# A nanobody against an Alcaligenaceae helix-turn-helix protein

The target is a helix-turn-helix domain-containing protein from Alcaligenaceae.

Target sequence: MDTKPCHEPLLRACHLVGGQAALARLLGVAPSTVNQWVTLVRPIPFERCLGIEAAVAAQVVCEELLPSFNWAALRKRGRARKRRGVAVSELAALDPAHA

Starting nanobody, numbered sequentially rather than by an antibody scheme: QVQLVETGGGLVQAGGSLRLSCATSGFTFSSSSGGWYRQAPGKERELVASILSSGNTNYADSVKGRFTISRDNAKNTISLEMNSLKPDDTAVYYCNIDDLGSPGFDNWGQGTQVTVSS

Here is the predicted structure of the unmutated complex.
Amino acid sequence: MDTKPCHEPLLRACHLVGGQAALARLLGVAPSTVNQWVTLVRPIPFERCLGIEAAVAAQVVCEELLPSFNWAALRKRGRARKRRGVAVSELAALDPAHA
Amino acid sequence: QVQLVETGGGLVQAGGSLRLSCATSGFTFSSSSGGWYRQAPGKERELVASILSSGNTNYADSVKGRFTISRDNAKNTISLEMNSLKPDDTAVYYCNIDDLGSPGFDNWGQGTQVTVSS
């Protein structure tokens, strides 16, 4: 059965918090921004994936939200973060197309 | 105007069953996702079950194996079959539809009371 294209993992996250508008409020973005992610108009910026995962207590994870991003590399940095700090702006530079 | 009407609540003894129904109107249902939520006095509203436009379902751990969510796109309804009810299931139950055409719409109905006596 064909379904209309949408971002199903993100919709699951939305429902966990009460809907697209509820997620938008938690993230501090407009509901239309969340809708653009859900309807695949634009990809979720990688920084937002982190916020979404936290908001739903990892019931939806970043690897589901943005599979094209190299989460393994980011998580290796997280495991080694005590040895060297990494600025948030430097993480954003890893995937500026999603900003 | 989009409307959500919850029905099917009532008073039931522990171990009993109820079927909740959510009638929707005023939007394109086939591209929407939906869910059932509940709120007990003094508690936050929590997701009980959700169903995506694809038919994929998710359940809260506390209701898995006892509750079943379903959708009927021809009738614009989302239903929740509740079996083996426990007093802890006592709450006002709400449906909500997340319409892809109206992302800013944040409309909750009046809900339907479910009371489970021991």

All structures, and all verdicts on whether a change helps, harms or maintains binding, are computed rather than measured.

## Around target His15 and Gln20

The first variant combines Gly34Asp in CDR1 with Asn96Trp in CDR3, and it scores far below the starting design. The original residues only graze target His15 and Gly18, respectively, and the variant has no reliable placement on the target. There may be too little room for a carboxylate or an indole here, so the starting nanobody remains the working design.

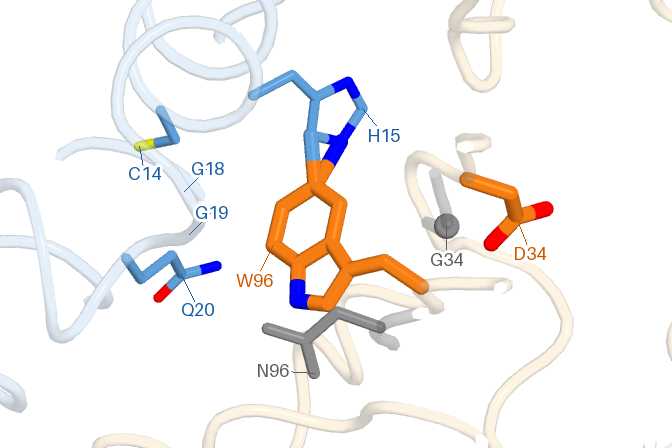
Asn96Trp and Gly34Asp are shown with old side chains in gray, new ones in orange and target residues, including His15 and Gly18, in blue. Dashes in these pictures mark polar contacts in a single prediction; a bond that most other predictions lack is treated as absent in the text.

With Ser33Tyr in CDR1 and Asp98Gly in CDR3, predicted affinity falls steeply. Ser33 only brushes target Leu11 and His15, but Asp98 lies against target Gly19 and Gln20 and hydrogen bonds to the glutamine's backbone and side chain. No convincing complex emerges, perhaps because glycine gives up those bonds or because tyrosine crowds the surface.

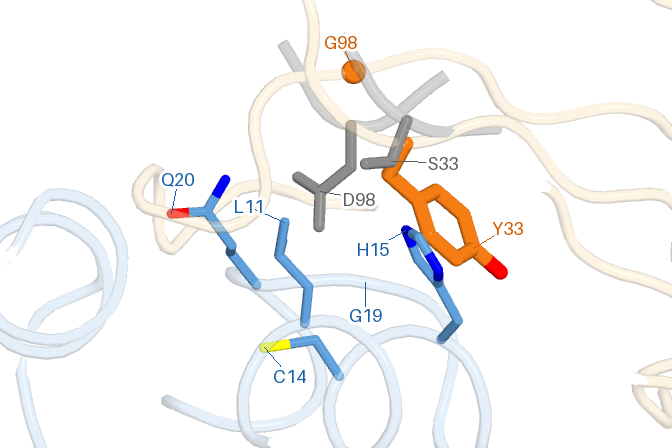
Asp98Gly and Ser33Tyr are laid onto the earlier pose beside target Leu11, His15 and Gln20.

Ser53Val in CDR2, together with Asp106Glu in CDR3, is predicted to boost binding. Where serine hardly reaches target Thr3 and Cys6, the more hydrophobic valine packs against the cysteine. Glutamate keeps the aspartate's contact with target Ala21 and its salt bridge to target Arg25, while binder Ser33 and Tyr37 gain contacts with target His15. Either replacement could be responsible, and both enter the working design.

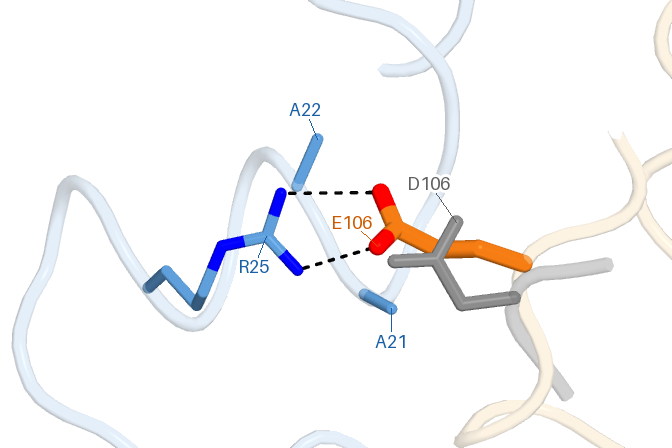
Asp106Glu is shown with target Ala21, Ala22 and Arg25.

A variant carrying Ser33Lys, Gly34Pro and the CDR2 replacement Leu52Ile scores far below the working design. Before the change, Ser33 hydrogen bonds to target His15, Gly34 skims it, and Leu52 rests on target Glu8 and Leu11. Afterwards the binding mode is uncertain. A long cation, a constrained backbone or a differently branched side chain could each spoil the fit against this helix.

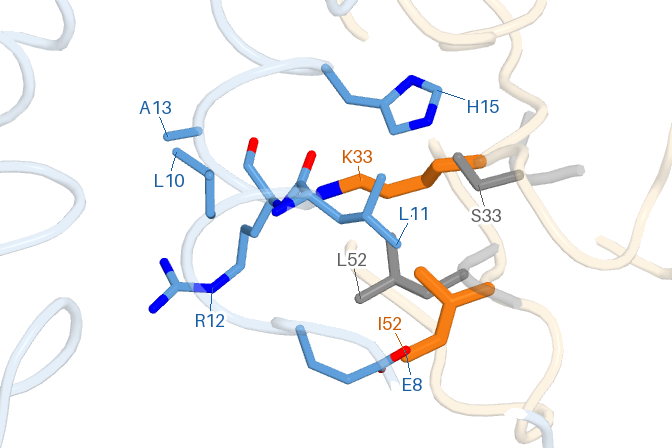
Leu52Ile and Ser33Lys are overlaid on the earlier pose near target Glu8, Leu11 and His15.

Ser54Gly in CDR2, paired with Asp98Asn, is predicted to diminish binding greatly. Glycine removes the hydroxyl that bonds to target Glu8, and asparagine puts a neutral amide where a carboxylate engages target Gln20. The nanobody no longer docks convincingly, plausibly because two polar anchors are disturbed at once.

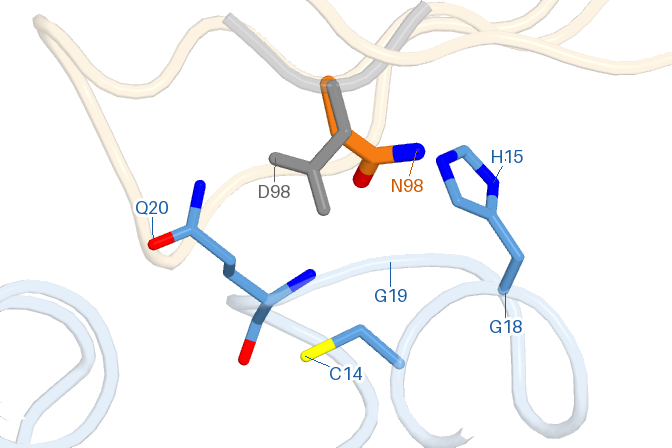
Asp98Asn is placed in the earlier pose next to target Gly19 and Gln20.

Predicted affinity also falls sharply with Val53Pro and Asp98His. Valine's contact with target Cys6 and aspartate's bonds to target Gln20 are at stake, and no dependable structure shows what replaces them. Proline may distort CDR2, and histidine is probably a poor substitute for a carboxylate.

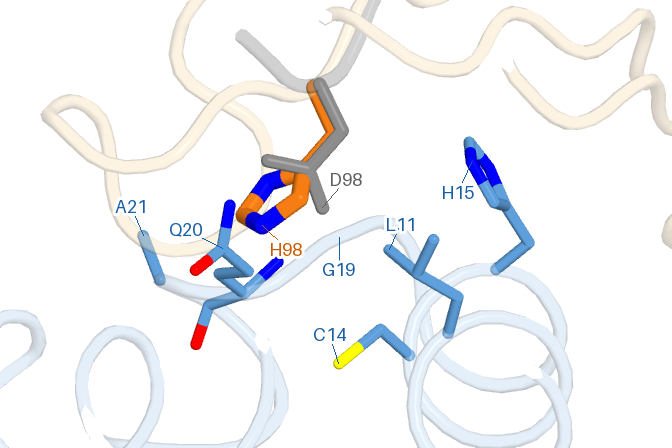
Asp98His is superimposed on the earlier pose among target His15, Gly19 and Gln20.

The combination of Asn58His in CDR2 with Asp98Glu and Ser102Asp in CDR3 scores above the working design. Histidine lies on target Arg12 as asparagine does, and neither residue at binder position 102 makes a lasting contact. The longer Glu98 keeps both bonds to target Gln20 and also reaches target His15, an attractive explanation that no variant isolates. Elsewhere, binder Val53 gains a backbone hydrogen bond to target Glu8. All three replacements are carried forward.

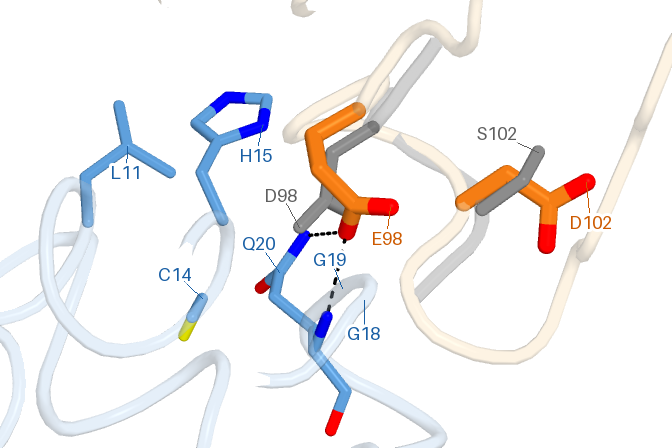
Asp98Glu and Ser102Asp are shown with target His15, Gly19 and Gln20.

## The binder's loops, from target Glu8 to Thr39

Ser54Val, on its own, makes predicted affinity fall a long way. Serine holds target Glu8 through both backbone and hydroxyl, whereas valine scarcely meets it. Neighboring Val53 also loses its packing on target Cys6 and its bond to target Glu8, which suggests that a nonpolar, beta-branched residue here unsettles the loop.

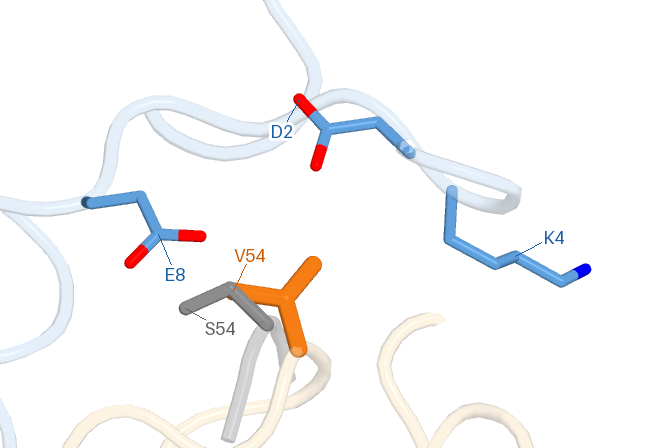
Ser54Val is shown beside target Asp2, Lys4 and Glu8.

Gly34Ser with the CDR3 replacement Leu100Tyr scores below the working design. Ser34 adds a backbone bond to target His15, and Tyr100 trades leucine's contact with target Val38 for target Lys4 and Pro5. However, binder Ser33, Leu52 and Val53 lose interactions with target His15, Arg12 and Glu8, respectively. These losses along the helix seem to outweigh the gains, and neither replacement is kept.

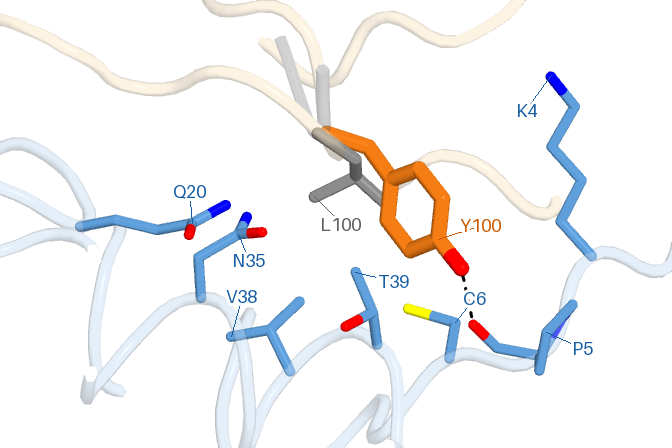
Leu100Tyr appears among target Lys4, Pro5, Cys6, Val38 and Thr39.

Together, Gly35Pro in CDR1, Ser50Asn in CDR2 and Glu106Asp are predicted to diminish binding severely. Gly35 and Ser50 both border target His15, and the variant finds no well-defined position. Since aspartate already pairs with target Arg25 in the starting design, the two changes near the histidine are the likelier culprits.

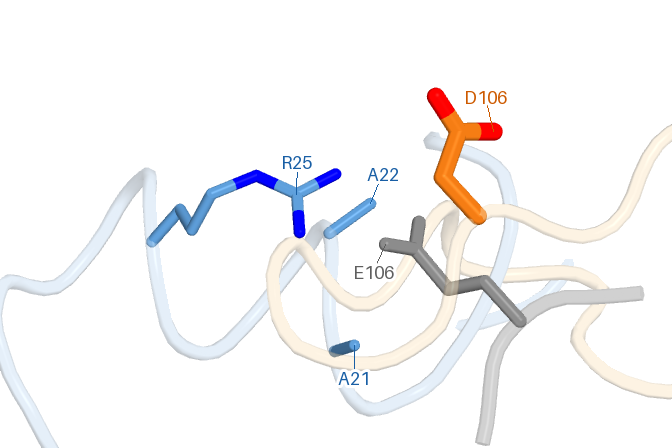
Glu106Asp is laid onto the earlier pose by target Ala21 and Arg25.

The Ser33Arg and Glu106Ala variant scores far below the working design. Arginine puts a bulky cation where serine fits against target Leu11 and His15, and alanine cannot form the salt bridge to target Arg25. Either could explain why no trustworthy complex is modelled.

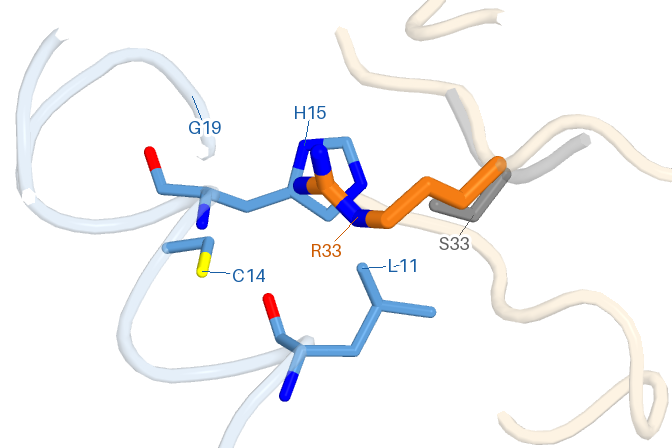
Ser33Arg is overlaid on the earlier pose with target Leu11 and His15.

Ser33Ile alone is predicted to diminish binding. Isoleucine still touches target Leu11 and His15 but lacks serine's hydrogen bond to the histidine. Binder Ser50 picks up a bond to that residue, yet binder Leu52, Val53 and Glu98 each lose a contact. A small hydroxyl side chain appears to suit this spot, and serine stays.

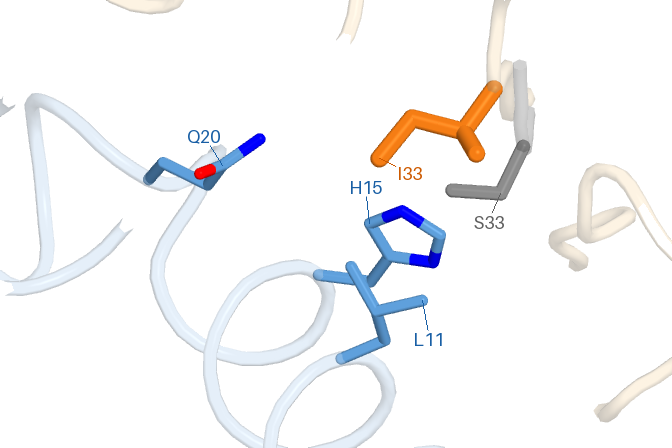
Ser33Ile is shown against target Leu11, His15 and Gln20.

When Leu52Lys is combined with Asp99Ser in CDR3, predicted affinity falls heavily. Leu52 spans target Glu8, Leu11 and Arg12, while Asp99 only skirts target Gln20. The variant cannot be placed with confidence, possibly because lysine brings a charge onto a patch better served by nonpolar packing.

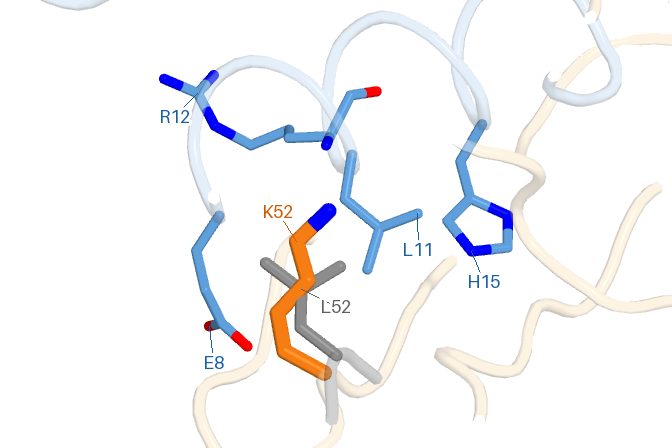
Leu52Lys is set into the earlier pose beside target Glu8, Leu11 and Arg12.

Three CDR3 replacements, Asp99Tyr, Leu100Ile and Gly104Tyr, give a variant that scores far below the working design. Position 99 stays marginal, Ile100 exchanges target Cys6 and Thr39 for target Leu11, and Tyr104 settles on target Pro31. Meanwhile binder Ser33 and Leu52 lose target Leu11, and binder Tyr37 loses target Gly18. The remodelled loop may make its contacts at the expense of the rest of the interface.

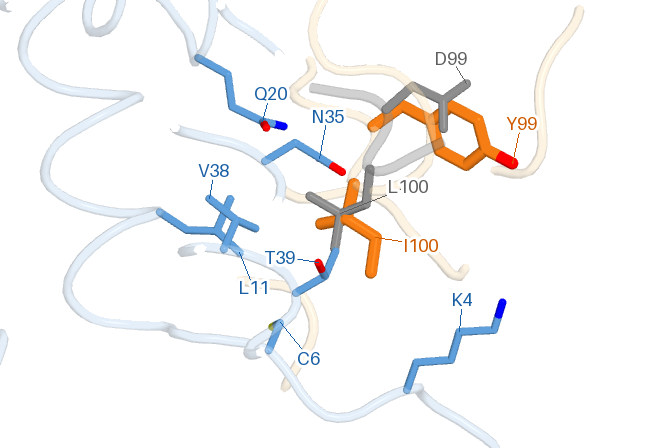
Leu100Ile and Asp99Tyr are drawn with target Cys6, Leu11, Gln20 and Val38.

## CDR2 and CDR3 near target Cys6 and Leu11

With Ser54Tyr alone, predicted affinity rises. Tyrosine gives up serine's side-chain bond to target Glu8 but, unlike valine, retains the backbone one. It also lies along target Thr3, Cys6 and Glu8 and hydrogen bonds to the backbone of target Lys4 and Cys6. This reach into the target's N-terminal loop probably repays the lost bond, and Tyr54 joins the working design.

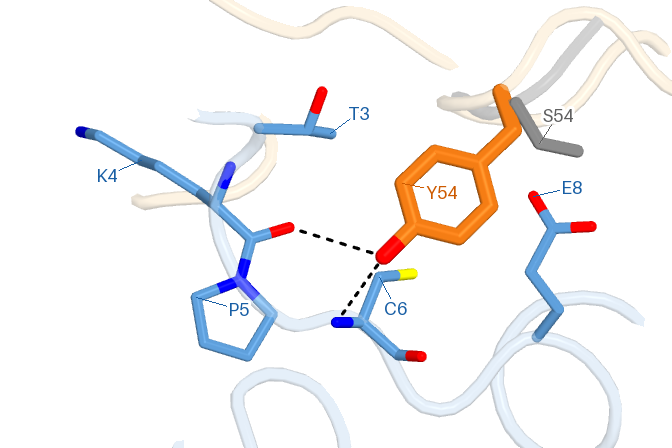
Ser54Tyr is shown alongside target Thr3, Lys4, Cys6 and Glu8.

Leu52Val, with Phe105Tyr in CDR3, is predicted to diminish binding substantially. The shorter valine keeps target Leu11 but no longer covers target Glu8 or Arg12, and binder Ser33 and Val53 lose packing too. Either aromatic residue at position 105 merely grazes target Ala21, so the loss of leucine is the more likely cause.

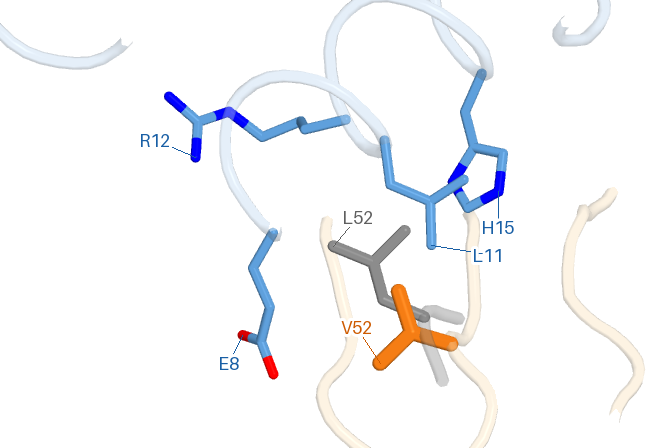
Leu52Val appears with target Glu8, Leu11 and Arg12.

The adjacent CDR3 replacements Leu100Thr and Gly101Leu score far below the working design. Leu100 touches target Cys6 and Thr39 and bonds through its backbone to target Asn35, which Gly101 just reaches. The variant has no clear binding mode, perhaps because this stretch needs glycine's flexibility or tolerates beta branching poorly.

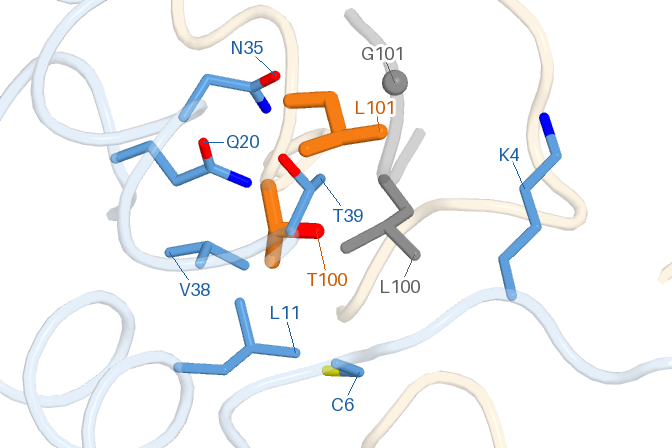
Leu100Thr and Gly101Leu are laid onto the earlier pose near target Cys6, Asn35 and Thr39.

Predicted affinity rises when the reversion Tyr54Ser is paired with Leu100Ala. Serine surrenders tyrosine's loop contacts and recovers its side-chain bond to target Glu8. Alanine leaves target Cys6 and Thr39 for target Leu11, and its backbone bonds to target Gln20 as well as Asn35, while binder Glu98 regains a bond to that glutamine. A smaller residue may let CDR3 sit closer, though alanine is never tested alone. Both replacements are kept.

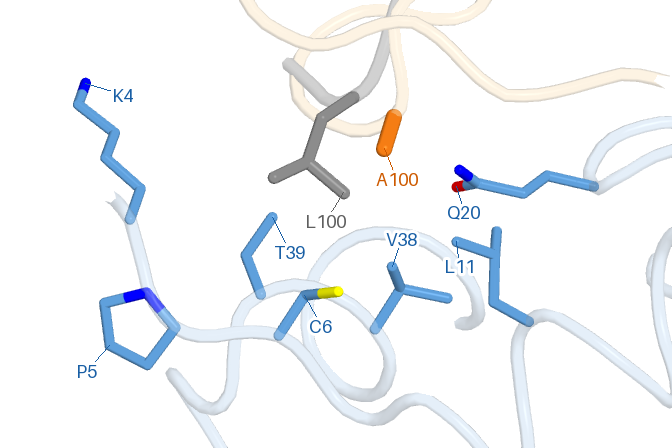
Leu100Ala is shown with target Cys6, Leu11, Gln20 and Thr39.

## The whole interface

This working design is the best overall and scores far above the start. It carries Ser53Val, Asn58His, Asp98Glu, Leu100Ala, Ser102Asp and Asp106Glu.

Final sequence: QVQLVETGGGLVQAGGSLRLSCATSGFTFSSSSGGWYRQAPGKERELVASILVSGNTHYADSVKGRFTISRDNAKNTISLEMNSLKPDDTAVYYCNIEDAGDPGFENWGQGTQVTVSS

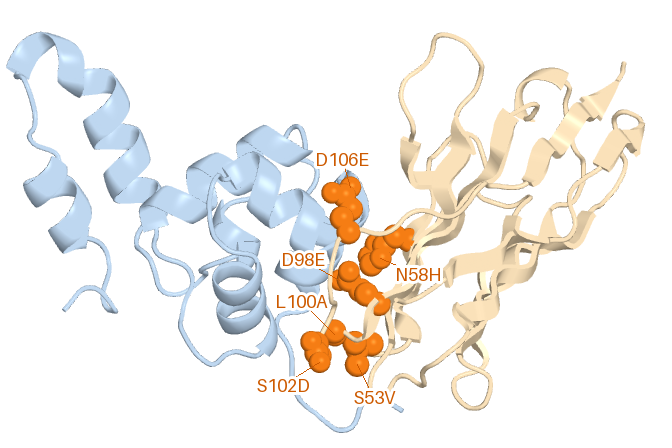
The whole final complex shows the target in pale blue, the binder in pale orange and the side chains that differ from the start as orange spheres.

The predictions favor a binder that fits closely along the target helix from Glu8 to Leu16. That means a small hydrogen-bonding serine at position 33 facing target His15, leucine at 52 across target Glu8, Leu11 and Arg12, and a compact hydrophobe at 53 against target Cys6. Position 54 does well with serine or tyrosine, both of which keep a backbone bond to target Glu8. Binder His58 covers target Arg12, and framework Tyr37, Leu47 and Trp108 gather around the helix's end.

In CDR3, the favored pattern is an acid at 98 for target Gln20, a small residue at 100 whose backbone reaches target Gln20 and Asn35, and an acid at 106 for target Arg25.

The clearest things to avoid, because they are tested singly, are valine at 54 and isoleucine at 33. Combined replacements also argue, less directly, against large residues at 33, prolines in CDR1 or CDR2, substitutes for Leu52, and removing either of those acids. Extra contacts are not expected to help binding if they loosen the fit around target Leu11 and His15.